# Editing a nanobody against an Arthrobacter YlxR family protein

This site on a YlxR family protein from Arthrobacter poses a mixed chemical problem. Leucines, valines and a tryptophan offer greasy surface to bury, while neighboring loops carry arginines and amides that need water or polar partners. A binder must cover the former without stranding the latter.

The target sequence is: MALEWIGLMSLRHQPVRTCIGCRGRDDQANLVRWSAVNHGGVSVAEVDLRRRLMGRGAWLHPRPSCVELALKRKAFNRAFRGAVDTRGVEHWLHTLQEVSTSEPPA

The starting nanobody is: QVQLVESGGGLVQAGGSLRLSCAASGRKLSIYSVGWFRQAPGKEREIVGAIQAYNEATYYADSVRGRVTISRDYAQNTVYLQMNSLKPEDTAVYYCAATRRFDLRSLLRPSDYDYWGQGTQVTVSS

Structure prediction before any mutation:
Amino acid sequence: MALEWIGLMSLRHQPVRTCIGCRGRDDQANLVRWSAVNHGGVSVAEVDLRRRLMGRGAWLHPRPSCVELALKRKAFNRAFRGAVDTRGVEHWLHTLQEVSTSEPPA
Amino acid sequence: QVQLVESGGGLVQAGGSLRLSCAASGRKLSIYSVGWFRQAPGKEREIVGAIQAYNEATYYADSVRGRVTISRDYAQNTVYLQMNSLKPEDTAVYYCAATRRFDLRSLLRPSDYDYWGQGTQVTVSS
């Protein structure tokens, strides 16, 4: 087993973030960042693919239990200090639950 | 379930560049972490770099740091490995692989990847 971790180990000092679902702390590399983006006066939760968006981030484990807790407790509204459309998060939950054989073709 | 096909390999002079492609079918590649691995003759398969599922965060082996870039094209369902400043020691068969795992430890290990392409040969002449 080669320890080819040196390059990737240089990332071991990742910031620690709190998952808004389970409230557990984890390295941000193990979490997905969500941001609030304004669409025509409506704040919408969207995944921050590049971790580059300004403003508040909400961090969430990519697993159903954490996403379910975040939705049930309206954690995105708290994280973004206001009403947020979470339909994108709901679709993501569906994807996480159906990752096995039920995923549609690409 | 997801099928991966690498392309873009070939013969290149030292100092040159190549872009490898990992085209996926069957499933959206965005739900997978994708790793690029290489295997030189007589050596074990080693990580080159990876791009995380659900985002565009990338990680690279030190042996290639600063010389390679991994990117994702969602519309083409394809992940790319851009290699620059190629050296003879970069000669290997290059593989892309996909895993549903998200954690950094799993991204480094070939054994944690569930789906593999057939490989594409890269040969760097001196």

All structures and binding effects here are model predictions, so experiments might show something different. Each design is compared with the parent sequence, the best so far. Residues are numbered sequentially along each chain, not by an antibody scheme, and CDR1 to CDR3 are the nanobody's binding loops.

## Design 1

The first edit is alanine 57 to phenylalanine in CDR2, where alanine only grazes target Leu49 and Arg51. It is predicted to be deleterious. No reliable pose emerges, leaving the cause unclear, and the starting nanobody remains the parent sequence.

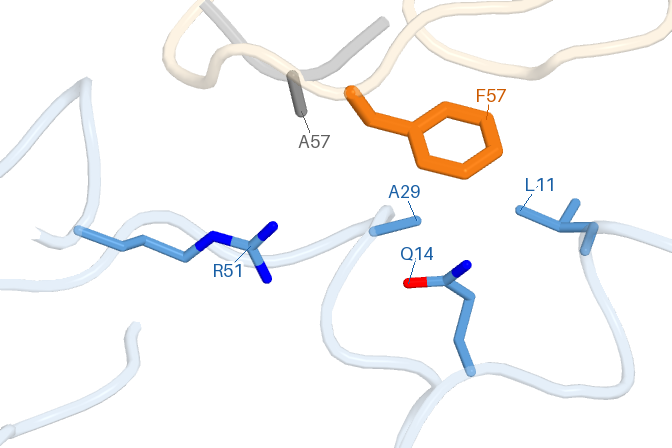
Alanine 57 (gray) to phenylalanine (orange) is shown with target Leu11, Gln14, Ala29 and Arg51 (blue). Here and below, any dashes link polar atoms that lie close in one sampled model; the description keeps to bonds found in a majority of the models.

## Design 2

In CDR3, aspartate 103 to glycine removes a carboxylate that brushes target Asn30. The edit is computed to be favorable and joins the parent sequence.

Glycine makes no lasting contact, but the nanobody shifts. Its Asn55 gains hydrogen bonds to the backbone of target Ala29 and Leu31, and its Ala57 settles on Ala29, while some contacts with target Leu49 and Leu31 disappear. Glycine's small size or flexibility may allow this reseating.

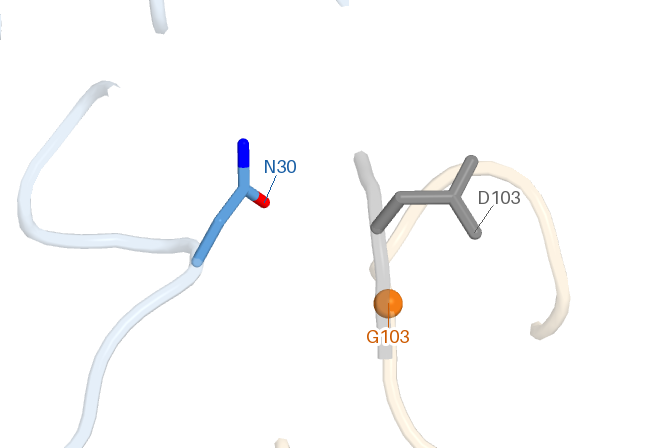
Aspartate 103 to glycine is shown beside target Asn30.

## Design 3

Alanine 57 to phenylalanine is tried again, with the alanine now resting against target Ala29. It is predicted to be strongly beneficial and is carried forward.

The ring lies against target Gln14, Gln28, Ala29 and Arg51. As the pose adjusts, the backbone of binder Asn55 hydrogen-bonds to that arginine, although contacts with target Leu8, Arg50 and Glu98 are lost. The same edit thus has opposite effects in different backgrounds, probably because Gly103 permits a pose with room for the ring.

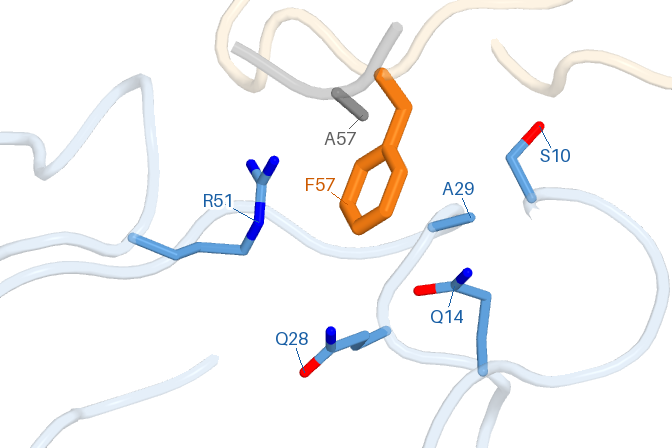
Alanine 57 to phenylalanine appears among target Gln14, Gln28, Ala29 and Arg51.

## Design 4

Tyrosine 54 to leucine replaces a CDR2 ring nestled among target Val32, Pro62, Trp92 and Leu96. This is computed to be highly unfavorable, so tyrosine stays.

Leucine keeps only Pro62 and Leu96, and the shifted binder loses a salt bridge to target Glu98 and contacts with Thr95. Greasiness alone seems insufficient for a patch that suits a broad, flat ring.

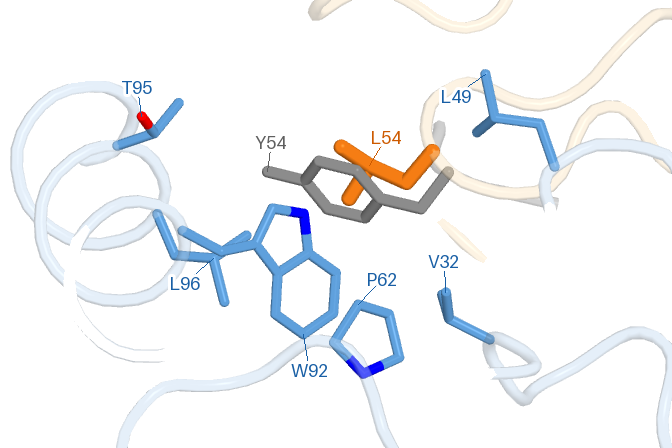
Tyrosine 54 to leucine is shown with target Val32, Pro62, Trp92 and Leu96.

## Design 5

Arginine 105 to leucine alters a CDR3 residue with no persistent target contact. The edit is predicted to be deleterious and is dropped. Leucine does reach target Leu11, so the contacts do not explain the loss.

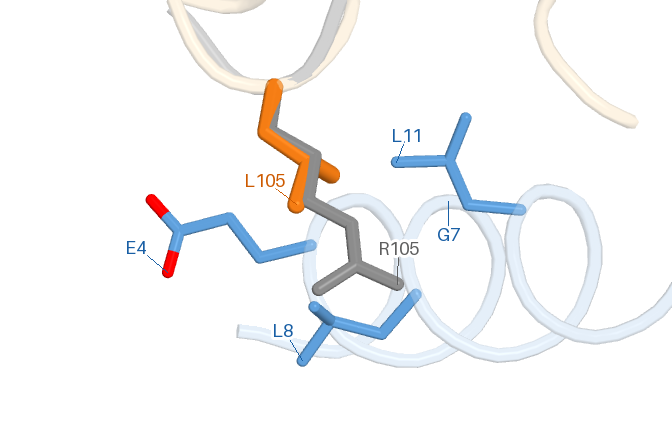
Arginine 105 to leucine appears near target Leu8 and Leu11, with the old binder overlaid on the new pose.

## Design 6

Arginine 105 to tyrosine puts a ring at the same unengaged position. It too is computed to be unfavorable, and arginine remains. Tyrosine also meets target Leu11, but a charged, well-hydrated side chain may suit this spot better than either replacement.

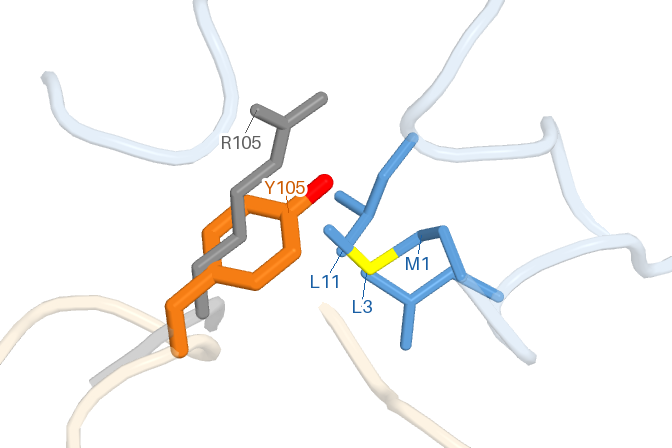
Arginine 105 to tyrosine is shown with target Met1, Leu3 and Leu11.

## Design 7

Glutamate 56 to glutamine neutralizes a CDR2 side chain that lies against target Leu49 and Arg50 and forms a salt bridge with the latter. The edit is predicted to be strongly deleterious and is discarded.

Glutamine only skims both residues, and binder Asn55 loses its hydrogen bond to target Arg51. Since the two side chains are similar in shape, the missing charge is the likely cause.

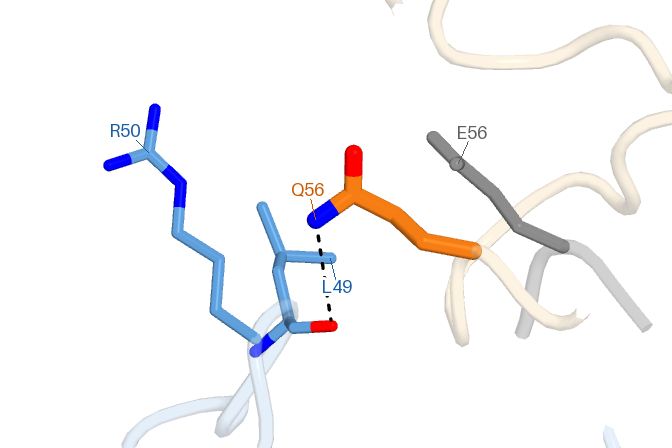
Glutamate 56 to glutamine appears beside target Leu49 and Arg50.

## Design 8

Leucine 104 to proline changes a CDR3 residue that leans on target Leu11. The effect is predicted to be roughly neutral, and the parent sequence stands. Proline keeps that contact in a shifted pose, suggesting that either nonpolar side chain can serve.

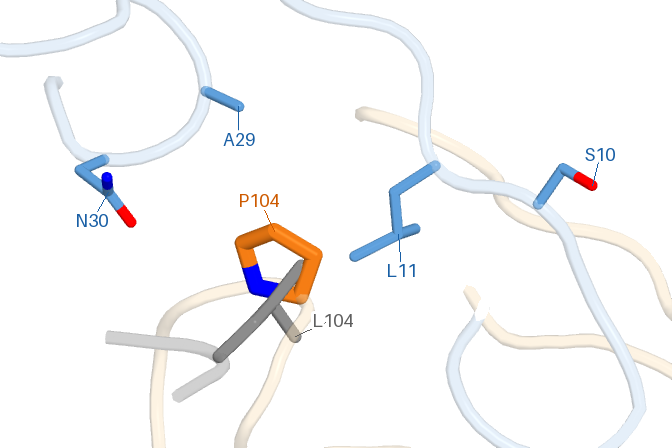
Leucine 104 to proline is shown with target Ser10, Leu11, Ala29 and Asn30.

## Design 9

This design combines arginine 27 to glutamate in CDR1, glutamate 56 to valine and tyrosine 59 to leucine in CDR2, and tyrosine 115 to threonine in CDR3. Binder Arg27 and Glu56 form salt bridges with target Glu98 and Arg50, respectively. Binder Tyr59 grazes target Leu11, while Tyr115 has no stable partner.

The set is computed to be highly unfavorable and is dropped. It yields no dependable pose. Removing both charge pairs could explain this, but no single edit can be blamed.

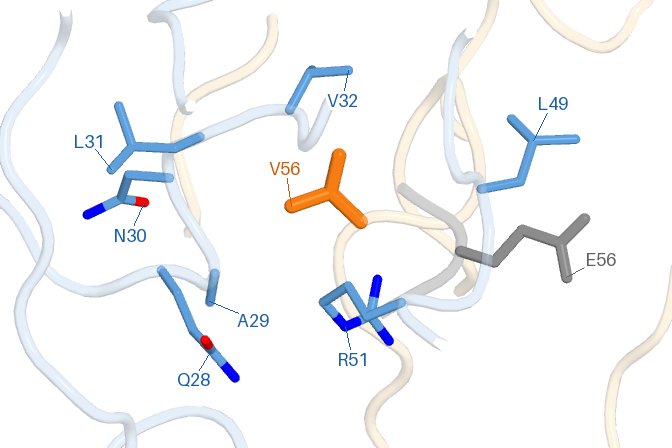
Glutamate 56 to valine appears near target Leu49 and Arg51, with the variant overlaid on the earlier pose.

## Design 10

Tyrosine 54 to phenylalanine comes with three CDR3 edits: arginine 100 to glycine, leucine 108 to isoleucine and tyrosine 115 to phenylalanine. Binder Tyr54 occupies the patch around target Trp92, binder Arg100 hydrogen-bonds to the backbone of target Thr95, and the other two make no lasting contact. The combination is predicted to be beneficial and becomes the parent sequence.

Phe54 keeps target Val32, Trp92 and Leu96, Gly100 just brushes target Val99, and Ile108 and Phe115 remain unengaged. In the adjusted pose, binder Ile31 and Tyr32 reach target Val99, and binder Phe102 reaches target Val32. Removing arginine's bulk may allow this packing, though the credit cannot be divided among the edits.

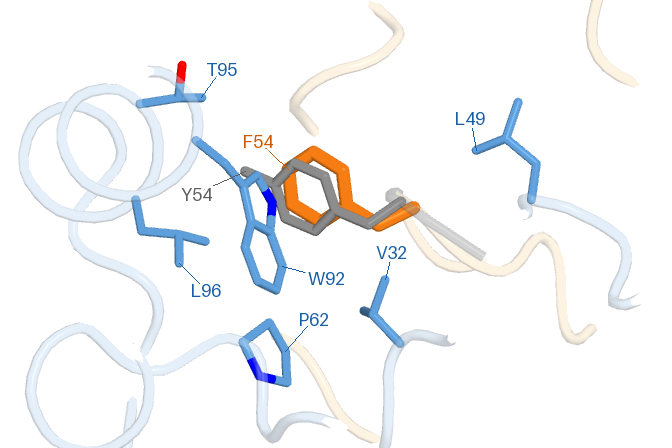
Tyrosine 54 to phenylalanine is shown with target Val32, Pro62, Trp92 and Leu96.

## Design 11

Phenylalanine 102 to isoleucine replaces a CDR3 ring touching target Asn30, Val32 and Pro62. The edit is computed to be very unfavorable and is not kept. No trustworthy pose results, perhaps because a shorter, branched side chain cannot span those residues.

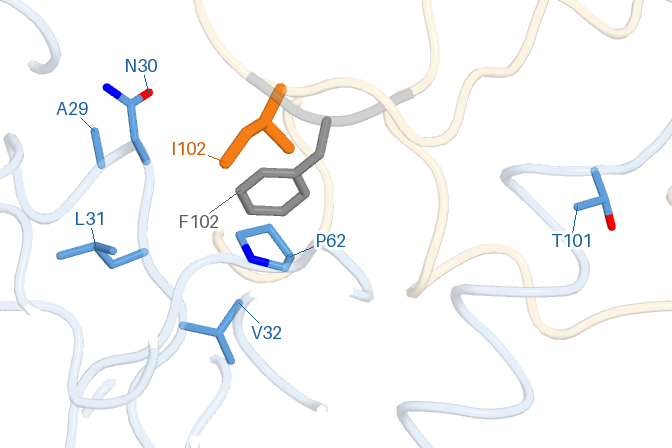
Phenylalanine 102 to isoleucine appears with target Asn30, Val32 and Pro62.

## Design 12

Isoleucine 31 to tyrosine and tyrosine 32 to aspartate in CDR1 accompany glutamate 56 to isoleucine and phenylalanine 57 to tyrosine. Both old CDR1 residues rest on target Val99, Glu56 pairs with target Arg50, and Phe57 covers the surface around target Ala29.

Together the edits are predicted to be severely deleterious, and none is retained. The pose becomes uncertain. Losing the salt bridge and placing a charge beside a valine are plausible causes, but they cannot be separated here.

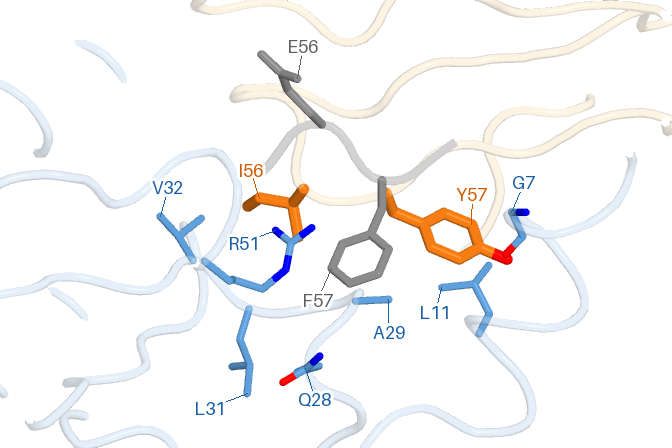
Phenylalanine 57 to tyrosine and glutamate 56 to isoleucine are overlaid on the earlier pose near target Gln28, Ala29 and Arg51.

## Design 13

Glycine 100 to glutamate adds a side chain where the binder lightly touches target Val99. This is computed to be strongly unfavorable, so glycine stays.

Glutamate presses against Val99, but the pose moves, and binder Ile31, Tyr32 and Phe102 lose their respective contacts with target Thr95, Val99 and Val32. The new contact apparently costs better packing elsewhere.

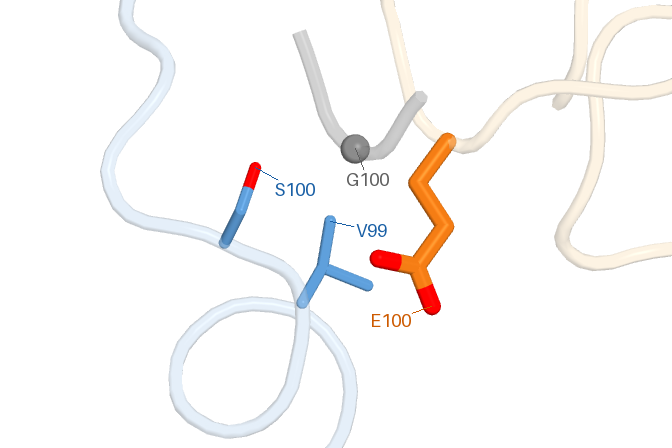
Glycine 100 to glutamate is shown beside target Val99 and Ser100.

## Design 14

Phenylalanine 54 to arginine exchanges the ring lying on target Val32, Trp92 and Leu96 for a flexible cation. The edit is predicted to be highly deleterious and is discarded. No reliable pose is found, plausibly because this nonpolar patch cannot compensate for burying a charge.

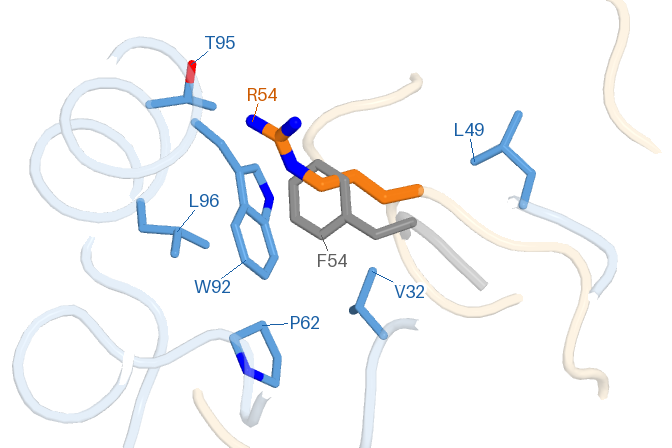
Phenylalanine 54 to arginine is overlaid on the earlier pose among target Val32, Trp92 and Leu96.

## Design 15

Glycine 100 to glutamine places an uncharged side chain at the position grazing target Val99. It is computed to be unfavorable, and the parent sequence is unchanged.

Like glutamate, glutamine meets Val99 while binder Tyr32 and Phe102 lose contacts. Bulk is probably the shared problem, and charge may account for glutamate's larger penalty.

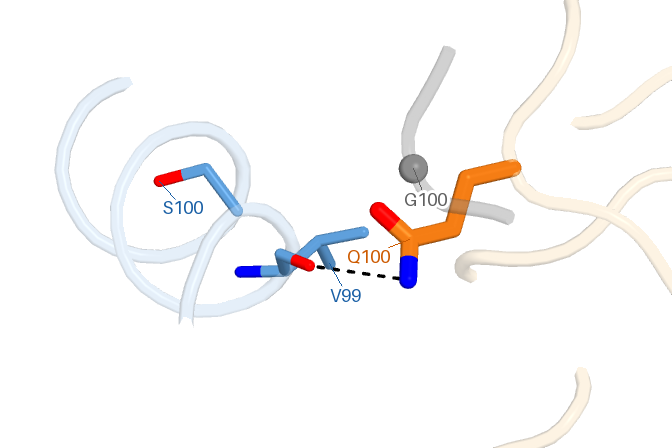
Glycine 100 to glutamine appears beside target Val99 and Ser100.

## Design 16

Phenylalanine 102 to leucine changes the ring on target Asn30, Val32 and Pro62 to another aliphatic shape. The edit is predicted to be strongly deleterious, so phenylalanine remains. As with isoleucine, the pose is unresolved, which suggests that losing the ring matters more than where its replacement branches.

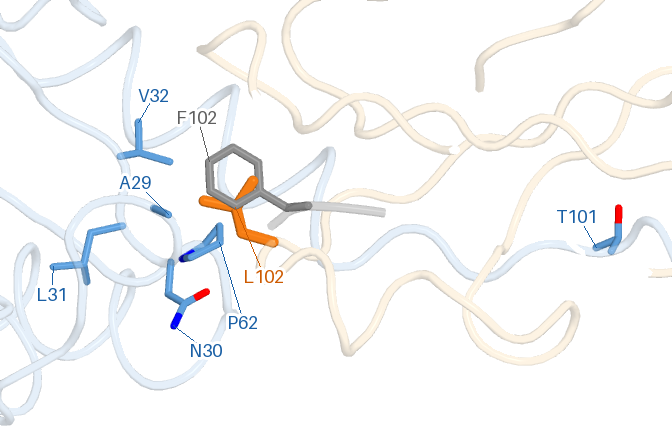
Phenylalanine 102 to leucine is shown with target Asn30, Val32 and Pro62.

## The resulting nanobody

Design 10 is the overall best, with a confidently modelled interface and predicted binding far better than at the start. It carries Phe54, Phe57, Gly100, Gly103, Ile108 and Phe115.

Its sequence is: QVQLVESGGGLVQAGGSLRLSCAASGRKLSIYSVGWFRQAPGKEREIVGAIQAFNEFTYYADSVRGRVTISRDYAQNTVYLQMNSLKPEDTAVYYCAATGRFGLRSLIRPSDYDFWGQGTQVTVSS

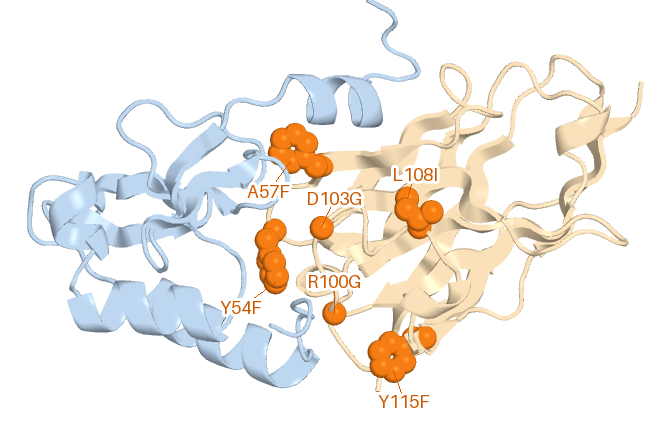
The final complex shows the target in pale blue and the nanobody in pale orange, with side chains that differ from the start as orange spheres.

## What this target wants

The predictions favor an interface carried by CDR2 and CDR3, with aromatic rings at three binder positions: 54 against target Val32, Trp92 and Leu96, 57 around target Gln28, Ala29 and Arg51, and 102 against target Asn30, Val32 and Pro62. The ring at 57 is computed to help only once Gly103 is present.

They also favor a negative charge at binder position 56, facing target Arg50. Binder Gln52 and Asn55, never edited, supply hydrogen bonds to the target backbone. Glycine at binder position 100 appears to leave room for CDR1 to pack against target Val99.

The edits to avoid, by these predictions, are leucine or arginine at 54, aliphatic replacements at 102, loss of the charge at 56, glutamate or glutamine at 100, and leucine or tyrosine at 105.